A glutamine on one helix of this site sat where several heavy-chain loops converged, offering both a polar side chain and an open stretch of backbone. It belongs to YdcI, a bacterial transcriptional regulator of the LysR family; the stretch modelled here may be only one domain of the protein.

Target sequence: MEKNGLFSQRIRLRHLHTFVAVAQQGTLGRAAETLNLSQPALSKTLNELEQLTGTRLFERGRLGAQLTLVGEQFLTHAVKVLDALNSAARR

The binder was an antibody Fv, one heavy-chain and one light-chain variable domain. Every structure and every binding outcome on this page was computed; none was measured.

Starting binder: VH: EVQLLESGGGLVQPGGSLRLSCAVSGIDFGVSKMNWVRQAPGKGLEWIGIIYLFGETYYATWAKGRFTISRDNSKNTVYLQMNSLRAEDTAVYYCARQSTMVRGALTLDLWGQGTLVTVSS VL: DIQMTQSPSSVSASVGDRVTITCQSSPSIDSGYLSWYQQKPGKAPKLLIYEASSLQSGVPSRFSGSGSGTDFTLTISSLQPEDFATYYCGGQGSPNSPWTFGGGTKVEIK

Predicted complex (target, then binder):
């Protein structure tokens, strides 16, 4: 059962796009570039997502942005949601 | 149990084309960045390129223009299209995973067994 | 692009010997981007060490890695018969940069 979890009332599609872009690109700067966003705008969206989930999804440091264990679980679900939307769009 | 299985290798004439496949099972393919790496007989490992979750690609400079990586998430398969093949492209071609789900996802932690491509007249 | 220079190109050693393999990057790289691979004849490479010094699950503790900046080392503290293989370092300059491998070091038992 989902209540205030990953897909509850306030998580938006832009949060999922931002999260997946950061996970793929490894840095906020490159993720912002691929989404045609400023890095501050992308960082704000990611911070909103982490507040909504109540946990950190990334650790930031010299290695760039690395997924936490919870972030890895969230990525699996985020990709499935985006895949479902892409499949529907191809129909 | 994770398996990566390359196929499509064989003998091809110089100037020819060949498409390799890498079928992936036992992992969530949709969250995996997939790489192609080759190894000429008696030589070291040479990275070809990477494909991201939704199809964005990056290549070694020498591979650009001749090699194209693609993926089909519905078939859990990544492809390597090779064009204008030359004798020096003779090698075993491996697919390898670079997972985004692991701290230090800067490693090639899972490899297929490879498929041999021979470019010869 | 990064260059990885591995030495020696081969080593002949006896069971029980300590074997040391080095890898130099040009330019320097963060140790978090450096890994070591073992490849046995006819087989695909296998990850041994990640982040320069962290042992991959299932890898015997006789293997260790060290180094930072430009100089990295793989050590086998007591060589075993199953350690016959070619060893490669590999790395990136940043998370999405091209991957580069060293030229390999073939370990042979006398």
């Amino acid at each position: 059962m989902e209540k205030n979890g990953l897909f509850s009332q306030r998580i938006r599609l832009r949060h999922l796009h931002t999260f997946v872009a950061v996970a793929q690109q490894g840095t906020l700067g490159r993720a912002a570039e691929t989404l045609n966003l400023s890095q501050p705008a992308l960082s704000k969206t990611l911070n909103e997502l982490e507040q909504l989930t109540g946990t950190r999804l990334f650790e930031r440091g010299r290695l760039g942005a690395q997924l936490t264990l919870v972030g890895e679980q969230f990525l699996t679900h985020a990709v499935k949601v985006l895949d479902a939307l892409n499949s529907a769009a191809r129909r | 149990e994770v398996q990566l299985l390359e196929s499509g290798g064989g003998l091809v004439q110089p100037g020819g084309s060949l498409r390799l496949s890498c079928a992936v099972s036992g992992i969530d393919f949709g969250v995996s960045k997939m790489n192609w790496v080759r190894q000429a007989p008696g030589k070291g490992l040479e990275w070809i390129g990477i494909i991201y979750l939704f199809g964005e690609t990056y290549y070694a400079t020498w591979a650009k223009g001749r090699f194209t990586i693609s993926r089909d998430n519905s078939k859990n398969t990544v492809y390597l299209q090779m064009n204008s093949l030359r004798a020096e492209d003779t090698a075993v071609y491996y697919c390898a995973r670079q997972s985004t789900m692991v701290r230090g996802a800067l490693t090639l932690d899972l490899w297929g067994q490879g498929t041999l491509v021979t470019v010869s007249s | 692009d990064i260059q990885m220079t591995q030495s020696p190109s081969s080593v002949s050693a006896s069971v029980g010997d300590r074997v040391t393999i080095t890898c130099q990057s040009s330019p320097s790289i963060d140790s978090g981007y450096l890994s070591w691979y073992q490849q046995k004849p006819g087989k695909a490479p296998k990850l041994l060490i990640y982040e320069a010094s962290s042992l991959q699950s299932g890898v015997p503790s006789r293997f260790s890695g060290s180094g930072s900046g430009t100089d990295f080392t793989l050590t086998i503290s007591s060589l075993q018969p199953e350690d016959f293989a070619t060893y490669y370092c590999g790395g990136q300059g940043s998370p999405n940069s091209p991957w580069t491998f060293g030229g390999g070091t073939k370990v042979e038992i006398k």

Residues are counted straight along each chain. The glutamine is target Q24. In the starting model, heavy-chain K33, Y52 and L53 met it, while F54 and V31 lay against a greasy helical patch that included target V20, V79 and L82. Heavy-chain M101 and V102 reached target E72. The light chain covered the far edge: D30 formed a salt bridge with target R62, Y33 met L63, and N96 met Q25 and R30. This design was the first parent sequence.

The first trial combined heavy-chain D28L and R103V with light-chain S31D. All three old residues sat at the rim, with slight contact to target T76, Q66 and R62 respectively. When these substitutions were put into the binder, predicted affinity for the target fell sharply, and the parent sequence stayed. The model gave no reliable placement for the new side chains. One possible factor is that D28L and R103V each removed a charge from the rim.

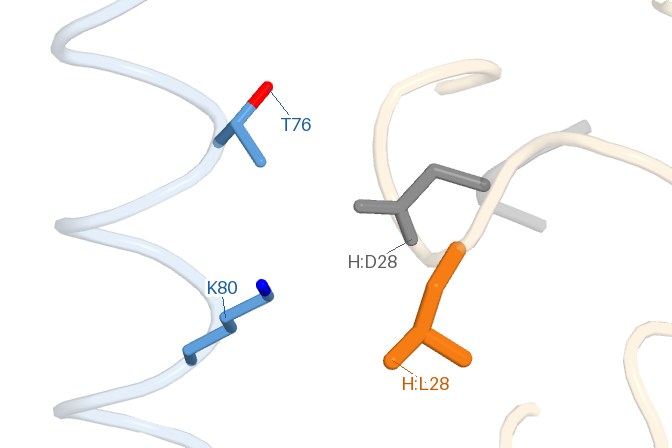
Heavy-chain D28L near target T76 and K80, with the old side chain in gray, the new one in orange and target residues in blue. Here and below, any dashes link polar atoms that lie close in one sampled model; the text counts only contacts that most of the models share.

The next trial paired heavy-chain L53P with light-chain S31G. L53 held Q24 through a backbone hydrogen bond and also packed against it; S31 only grazed R62. Of the two, the parent sequence was predicted to be much the better binder of the target. The variant's contacts could not be modelled with confidence. Proline is smaller than leucine and restricts the backbone, so it may have disturbed the hold on Q24.

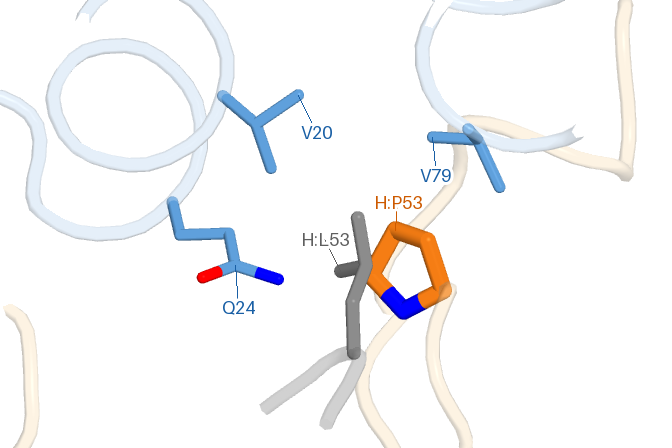
Heavy-chain L53P near target V20, Q24 and V79.

Heavy-chain F54W and R103F were then tried with light-chain G32N. F54 packed on target V20, V79 and L82, whereas R103 and G32 made only light contact with Q66 and L63. Our calculations indicated that the trio strongly disfavored complex formation with the target. No dependable pose emerged. Tryptophan is bulkier than phenylalanine and may have been too large for the greasy patch, though the trial did not separate the three substitutions.

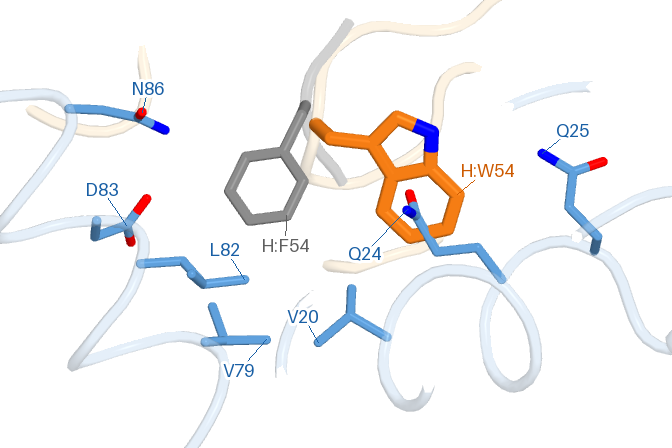
Heavy-chain F54W laid onto the earlier design's pose, near target V20, Q24, V79, L82 and N86.

Heavy-chain D28L returned in the next trial, this time with heavy-chain Y58L. D28 lay beside target T76 and Y58 beside R30, both touching lightly. So, the double variant versus the parent sequence: the variant was predicted to bind far weaker. The new contacts could not be resolved. Both substitutions replaced a polar group with a purely greasy one, which may have suited these positions poorly.

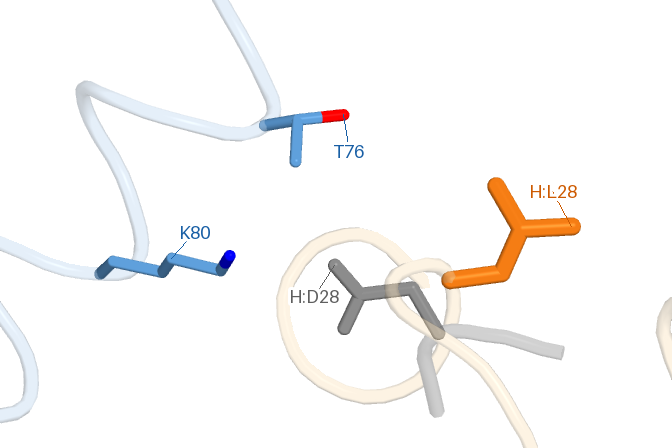
Heavy-chain D28L, from the trial with Y58L, near target T76 and K80.

Two heavy-chain substitutions followed, V31I and V102S. V31 packed on target L75 and V79, and V102 made a backbone hydrogen bond to E72. Computed V31I with V102S vs. the parent sequence; the outcome was positive for predicted binding, and the pair became the new parent sequence. I31 now packed on E72, L75 and T76, while S102 had slight contact with Q66. L53 also gained packing on L75, though light-chain N96 lost its packing on R30. Isoleucine's larger greasy surface may have helped, but the pair was not split.

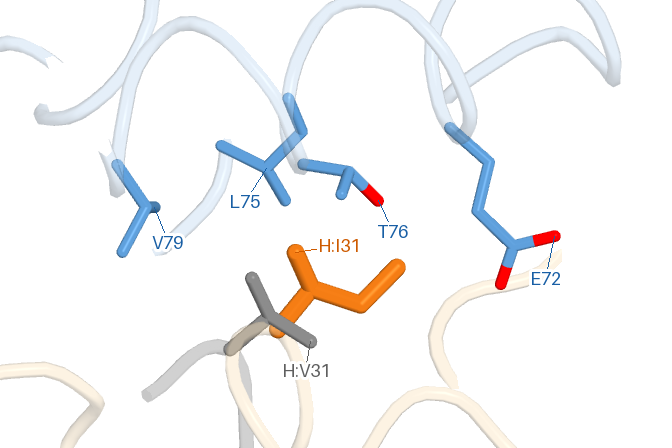
Heavy-chain V31I near target E72, L75, T76 and V79.

From that parent, the next trial took heavy-chain D28N and G104D. D28 now hydrogen-bonded to target T76 and packed on it; G104 sat lightly against L63. When both substitutions were put into the binder, predicted affinity for the target dropped steeply, and neither was kept. The model was too uncertain to show what replaced the old contacts. D28N removed a negative charge and G104D introduced one, so either shift may have mattered.

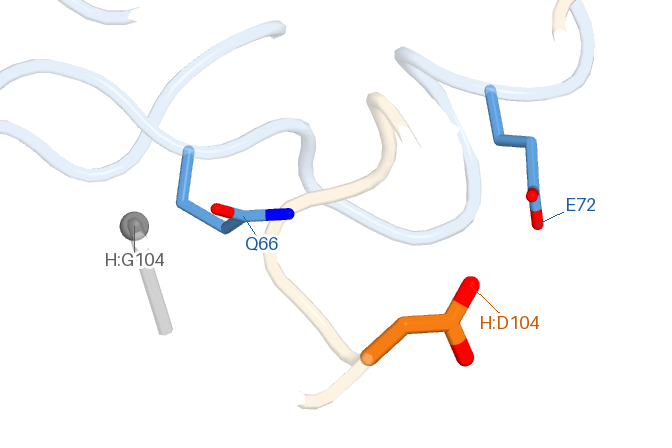
Heavy-chain G104D laid onto the earlier design's pose, near target Q66 and E72.

Heavy-chain I31V and F54Y were next combined with light-chain Q92Y. I31 packed on target E72, L75 and T76; F54 packed on V20, V79, L82 and D83; Q92 had no steady contact. Of the two, the parent sequence was again predicted to be the better binder of the target, by a wide margin. The variant had no trustworthy pose. Tyrosine would have brought a polar hydroxyl to a mostly greasy patch, and valine offers less surface than isoleucine; either could have contributed.

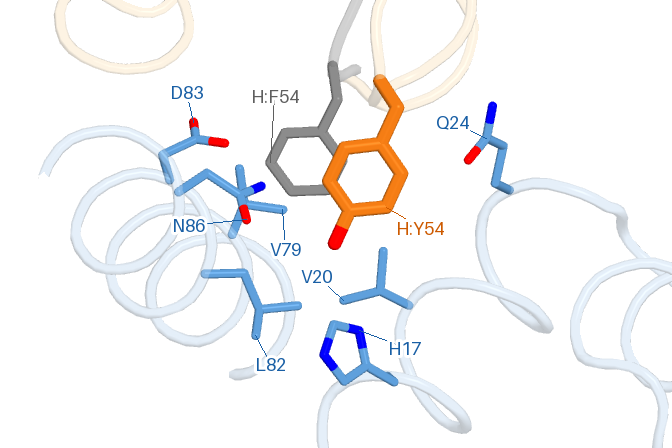
Heavy-chain F54Y near target V20, Q24, V79, L82 and D83.

The following trial changed heavy-chain M101V and S102W, plus light-chain E51F. M101 made a backbone hydrogen bond to target Q66, S102 lay lightly against the same residue, and E51 packed on L63. Our calculations indicated that this set strongly disfavored complex formation with the target. Its interface could not be placed reliably. Tryptophan is far larger than serine, so crowding in the third heavy-chain loop is a plausible cause.

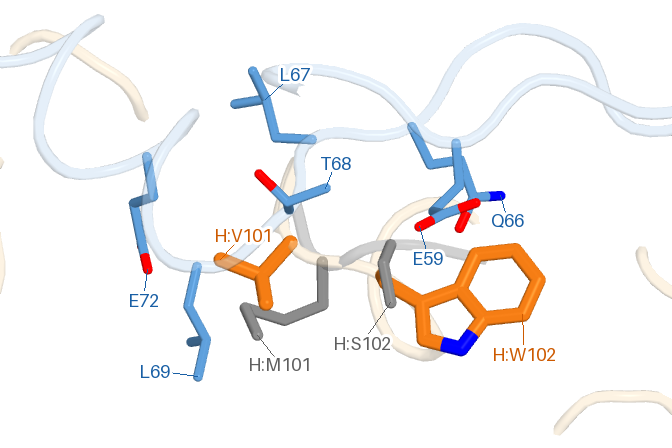
Heavy-chain M101V and S102W near target E59, Q66, L67 and E72.

Heavy-chain Y52R and G104Y came next. Y52 packed on target Q24, and G104 had slight contact with L63. So, the double variant versus the parent sequence: the variant was predicted to bind much more weakly. The pose was again unclear. Y52R lost an aromatic ring and gained a charge, while G104Y put a large side chain where there had been none; the trial could not say which mattered more.

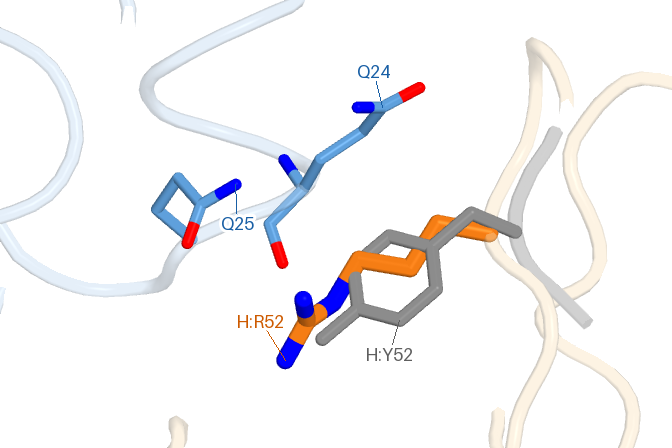
Heavy-chain Y52R near target Q24 and Q25.

Heavy-chain L53V and A105L were then joined by light-chain P95N. L53 hydrogen-bonded to target Q24 through its backbone and packed on Q24 and L75; A105 had no steady contact; P95 packed on R30. Computed as a set vs. the parent sequence, the outcome was strongly negative for predicted binding. No new contacts could be assigned with confidence. Valine is smaller than leucine and may have covered Q24 and L75 less well.

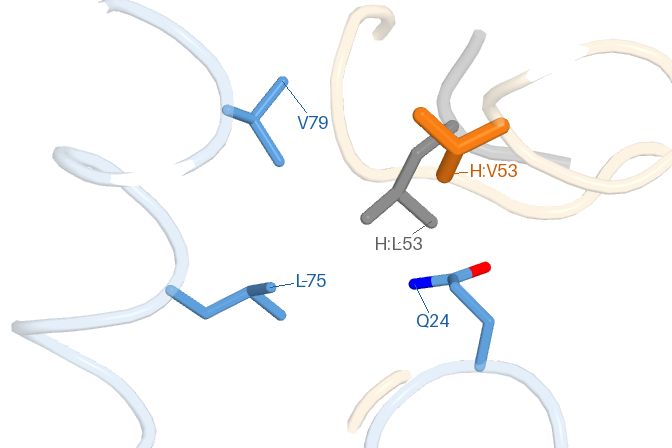
Heavy-chain L53V near target Q24, L75 and V79.

Heavy-chain K33L was tried with light-chain A52G. The K33 side chain hydrogen-bonded to the backbone of target Q24, and A52 had no steady contact. When both substitutions were put into the binder, predicted affinity for the target rose, and both were carried forward. L33 packed on Q24 instead, G52 still touched nothing steadily, and light-chain P95 gained a backbone hydrogen bond to R30. A greasy side chain may have been easier to bury than a charged one, even at the price of a hydrogen bond.

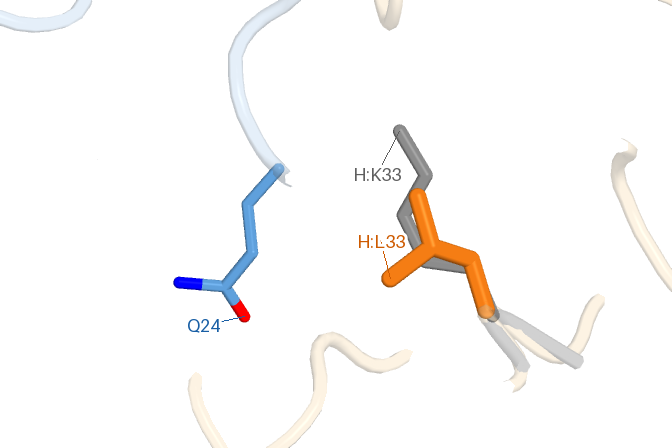
Heavy-chain K33L near target Q24.

The next trial held three heavy-chain substitutions: G30S, T100R and L106N. G30 grazed target V79, T100 lightly touched A23 and L67, and L106 made no steady contact. Of the two, the variant was predicted to be the better binder of the target, by a large margin, and it became the parent sequence. The R100 side chain hydrogen-bonded to the backbone of A23 and Q24 and packed on A23, and its backbone paired with that of L67. S30 and N106 made only slight contacts. Elsewhere, S102 packed on E59 and light-chain D30 on R62. Arginine's long, polar side chain may explain much of the gain, although the three were not separated here.

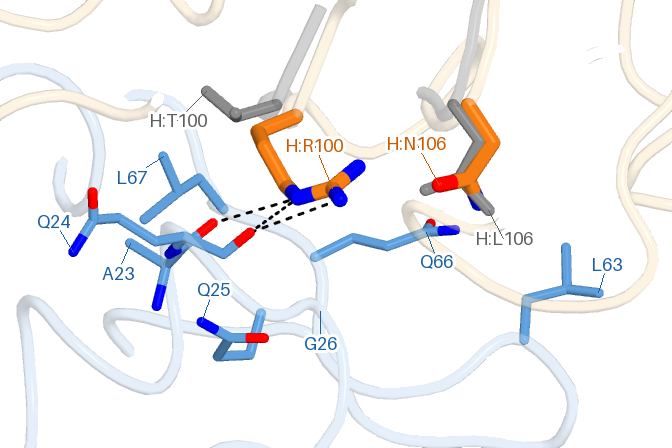
Heavy-chain T100R and L106N near target A23, Q24, L63, Q66 and L67.

Heavy-chain S30Y and A105S were then combined with light-chain P95Y. S30 lightly touched target V79, A105 packed on Q66, and P95 packed on G26 and T27. Our calculations indicated that the combination strongly disfavored complex formation with the target. Y30 did pack on V79 and K80, and Y95 on Q25 and G26, but S105 lost steady contact. R100 also lost its packing on A23 and its hydrogen bond to the Q24 backbone, which may have outweighed the added aromatic contacts.

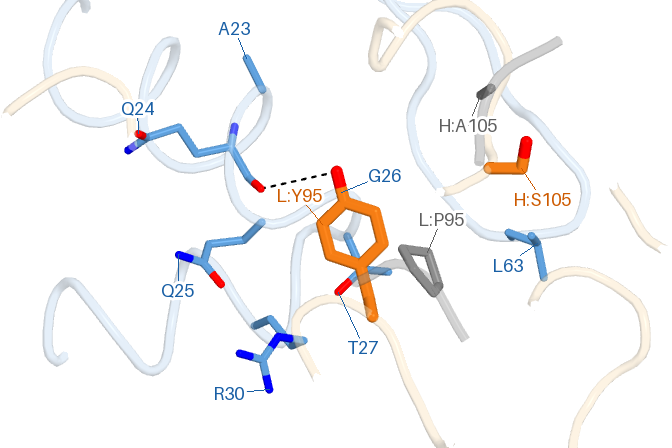
Light-chain P95Y and heavy-chain A105S near target Q25, G26, T27 and R30.

Heavy-chain F54L went in with light-chain Y33K. F54 packed on target V79 and L82; the Y33 side chain hydrogen-bonded to the backbone of L63 and packed on that residue. So, the double variant versus the parent sequence: the variant was predicted to bind more weakly. L54 still packed on V20, V79 and L82, but K33 of the light chain held nothing steadily, and R100 lost its bonds to the Q24 and L67 backbones. Losing tyrosine's aromatic surface at L63 may have contributed.

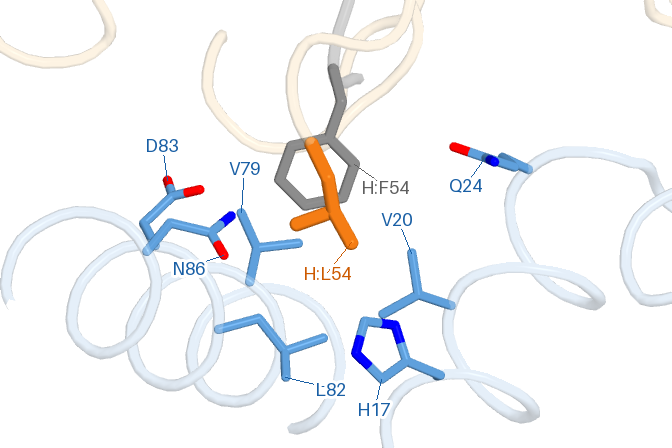
Heavy-chain F54L near target V20, Q24, V79, L82 and D83.

Three heavy-chain substitutions, D28G, M101Y and A105P, made up the next trial. D28 hydrogen-bonded to target T76, M101 packed on L67, L69 and E72, and A105 packed on Q66. Computed together vs. the parent sequence, the outcome was strongly negative for predicted binding. G28 had no steady contact, Y101 kept L67 and E72, and P105 kept Q66. Light-chain D30 lost its packing on R62, and N96 its hydrogen bond to the Q25 backbone. Glycine has no side chain with which to replace aspartate's bond to T76, a likely part of the loss.

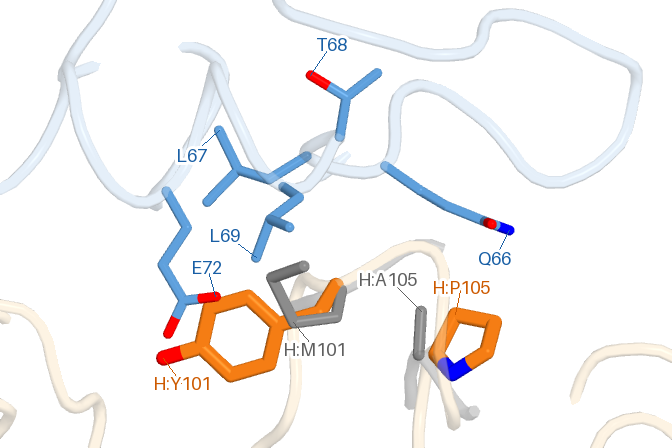
Heavy-chain M101Y and A105P near target Q66, L67, L69 and E72.

Heavy-chain R100S was paired with light-chain S97Q. R100 held the backbones of target A23, Q24 and L67 and packed on A23; S97 had no steady contact. When the two substitutions were put into the binder, predicted affinity for the target fell. S100 made no steady contact, and Q97 only brushed R30. M101 shifted onto A23 and L75, giving up L69 and E72. Serine is too short to replace arginine's reach, which probably accounts for the lost contacts.

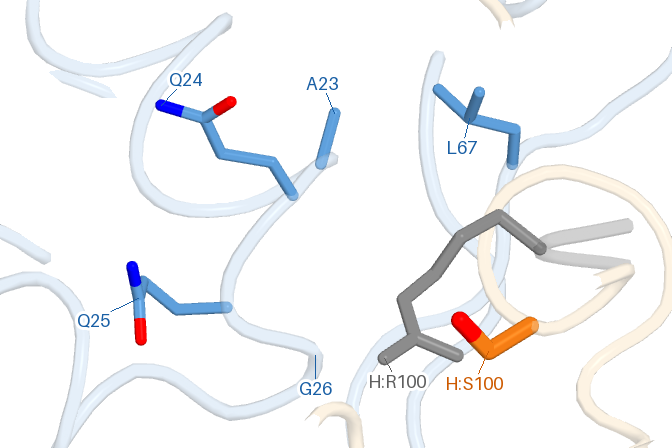
Heavy-chain R100S near target A23, Q24, Q25 and L67.

The last trial brought heavy-chain Q98E and M101I together with light-chain Q92K. M101 packed on target L67, L69 and E72; neither Q98 nor Q92 had steady contact. Of the two, the variant was predicted to be the better binder of the target, and all three substitutions were kept. I101 packed only on E72, while E98 and K92 still touched nothing steadily. L33 gained packing on Q24 and light-chain D30 on L63, but R100 lost its bond to the A23 backbone. These mixed changes do not clearly explain the gain.

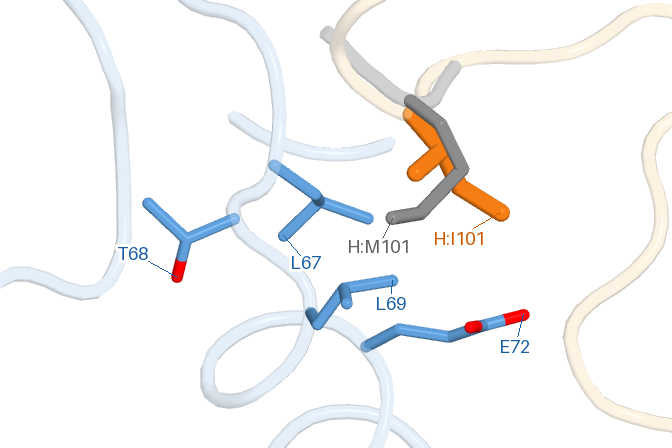
Heavy-chain M101I near target L67, T68, L69 and E72.

That last variant was the overall best, with predicted binding far stronger than the starting design's. It carried heavy-chain G30S, V31I, K33L, Q98E, T100R, M101I, V102S and L106N, and light-chain A52G and Q92K.

Final binder: VH: EVQLLESGGGLVQPGGSLRLSCAVSGIDFSISLMNWVRQAPGKGLEWIGIIYLFGETYYATWAKGRFTISRDNSKNTVYLQMNSLRAEDTAVYYCARESRISRGANTLDLWGQGTLVTVSS VL: DIQMTQSPSSVSASVGDRVTITCQSSPSIDSGYLSWYQQKPGKAPKLLIYEGSSLQSGVPSRFSGSGSGTDFTLTISSLQPEDFATYYCGGKGSPNSPWTFGGGTKVEIK

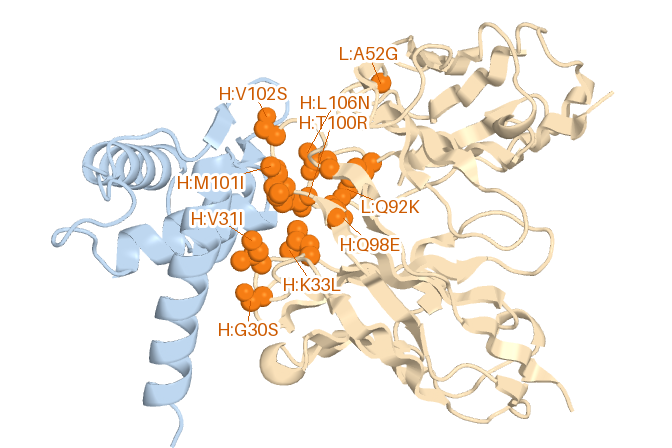
The whole final complex, with the target in pale blue, the binder in pale orange, and side chains that differ from the start as orange spheres.

For this target, the predictions favored a greasy heavy-chain core around a few well-placed polar contacts. F54 was best left as phenylalanine against V20, V79 and L82: tryptophan, tyrosine and leucine all appeared in weaker variants, though always with other substitutions. Leucine was favored at 53, where proline and valine both came with large losses, and isoleucine at 31. Leucine at 33 suited Q24 in the model better than lysine, with the caveat that A52G came along.

The clearest polar lesson was R100, which reached the backbone around Q24: it arrived with a large predicted gain, and its replacement by serine came with a loss. D28 beside T76 was best kept acidic, since leucine, asparagine and glycine all accompanied large drops. At the light-chain edge, the final model relied on D30 at R62, Y33 at L63, N96 at Q25 and R30, and P95 at G26 and T27. At 101, isoleucine was favored over methionine, while valine and tyrosine fared badly in company.

The predictions advised against bulk at G104 or S102, a charge in place of Y52, and changes to A105 or P95, though none of these was tested alone. E98 and K92 made no steady contact, so their value remained unexplained.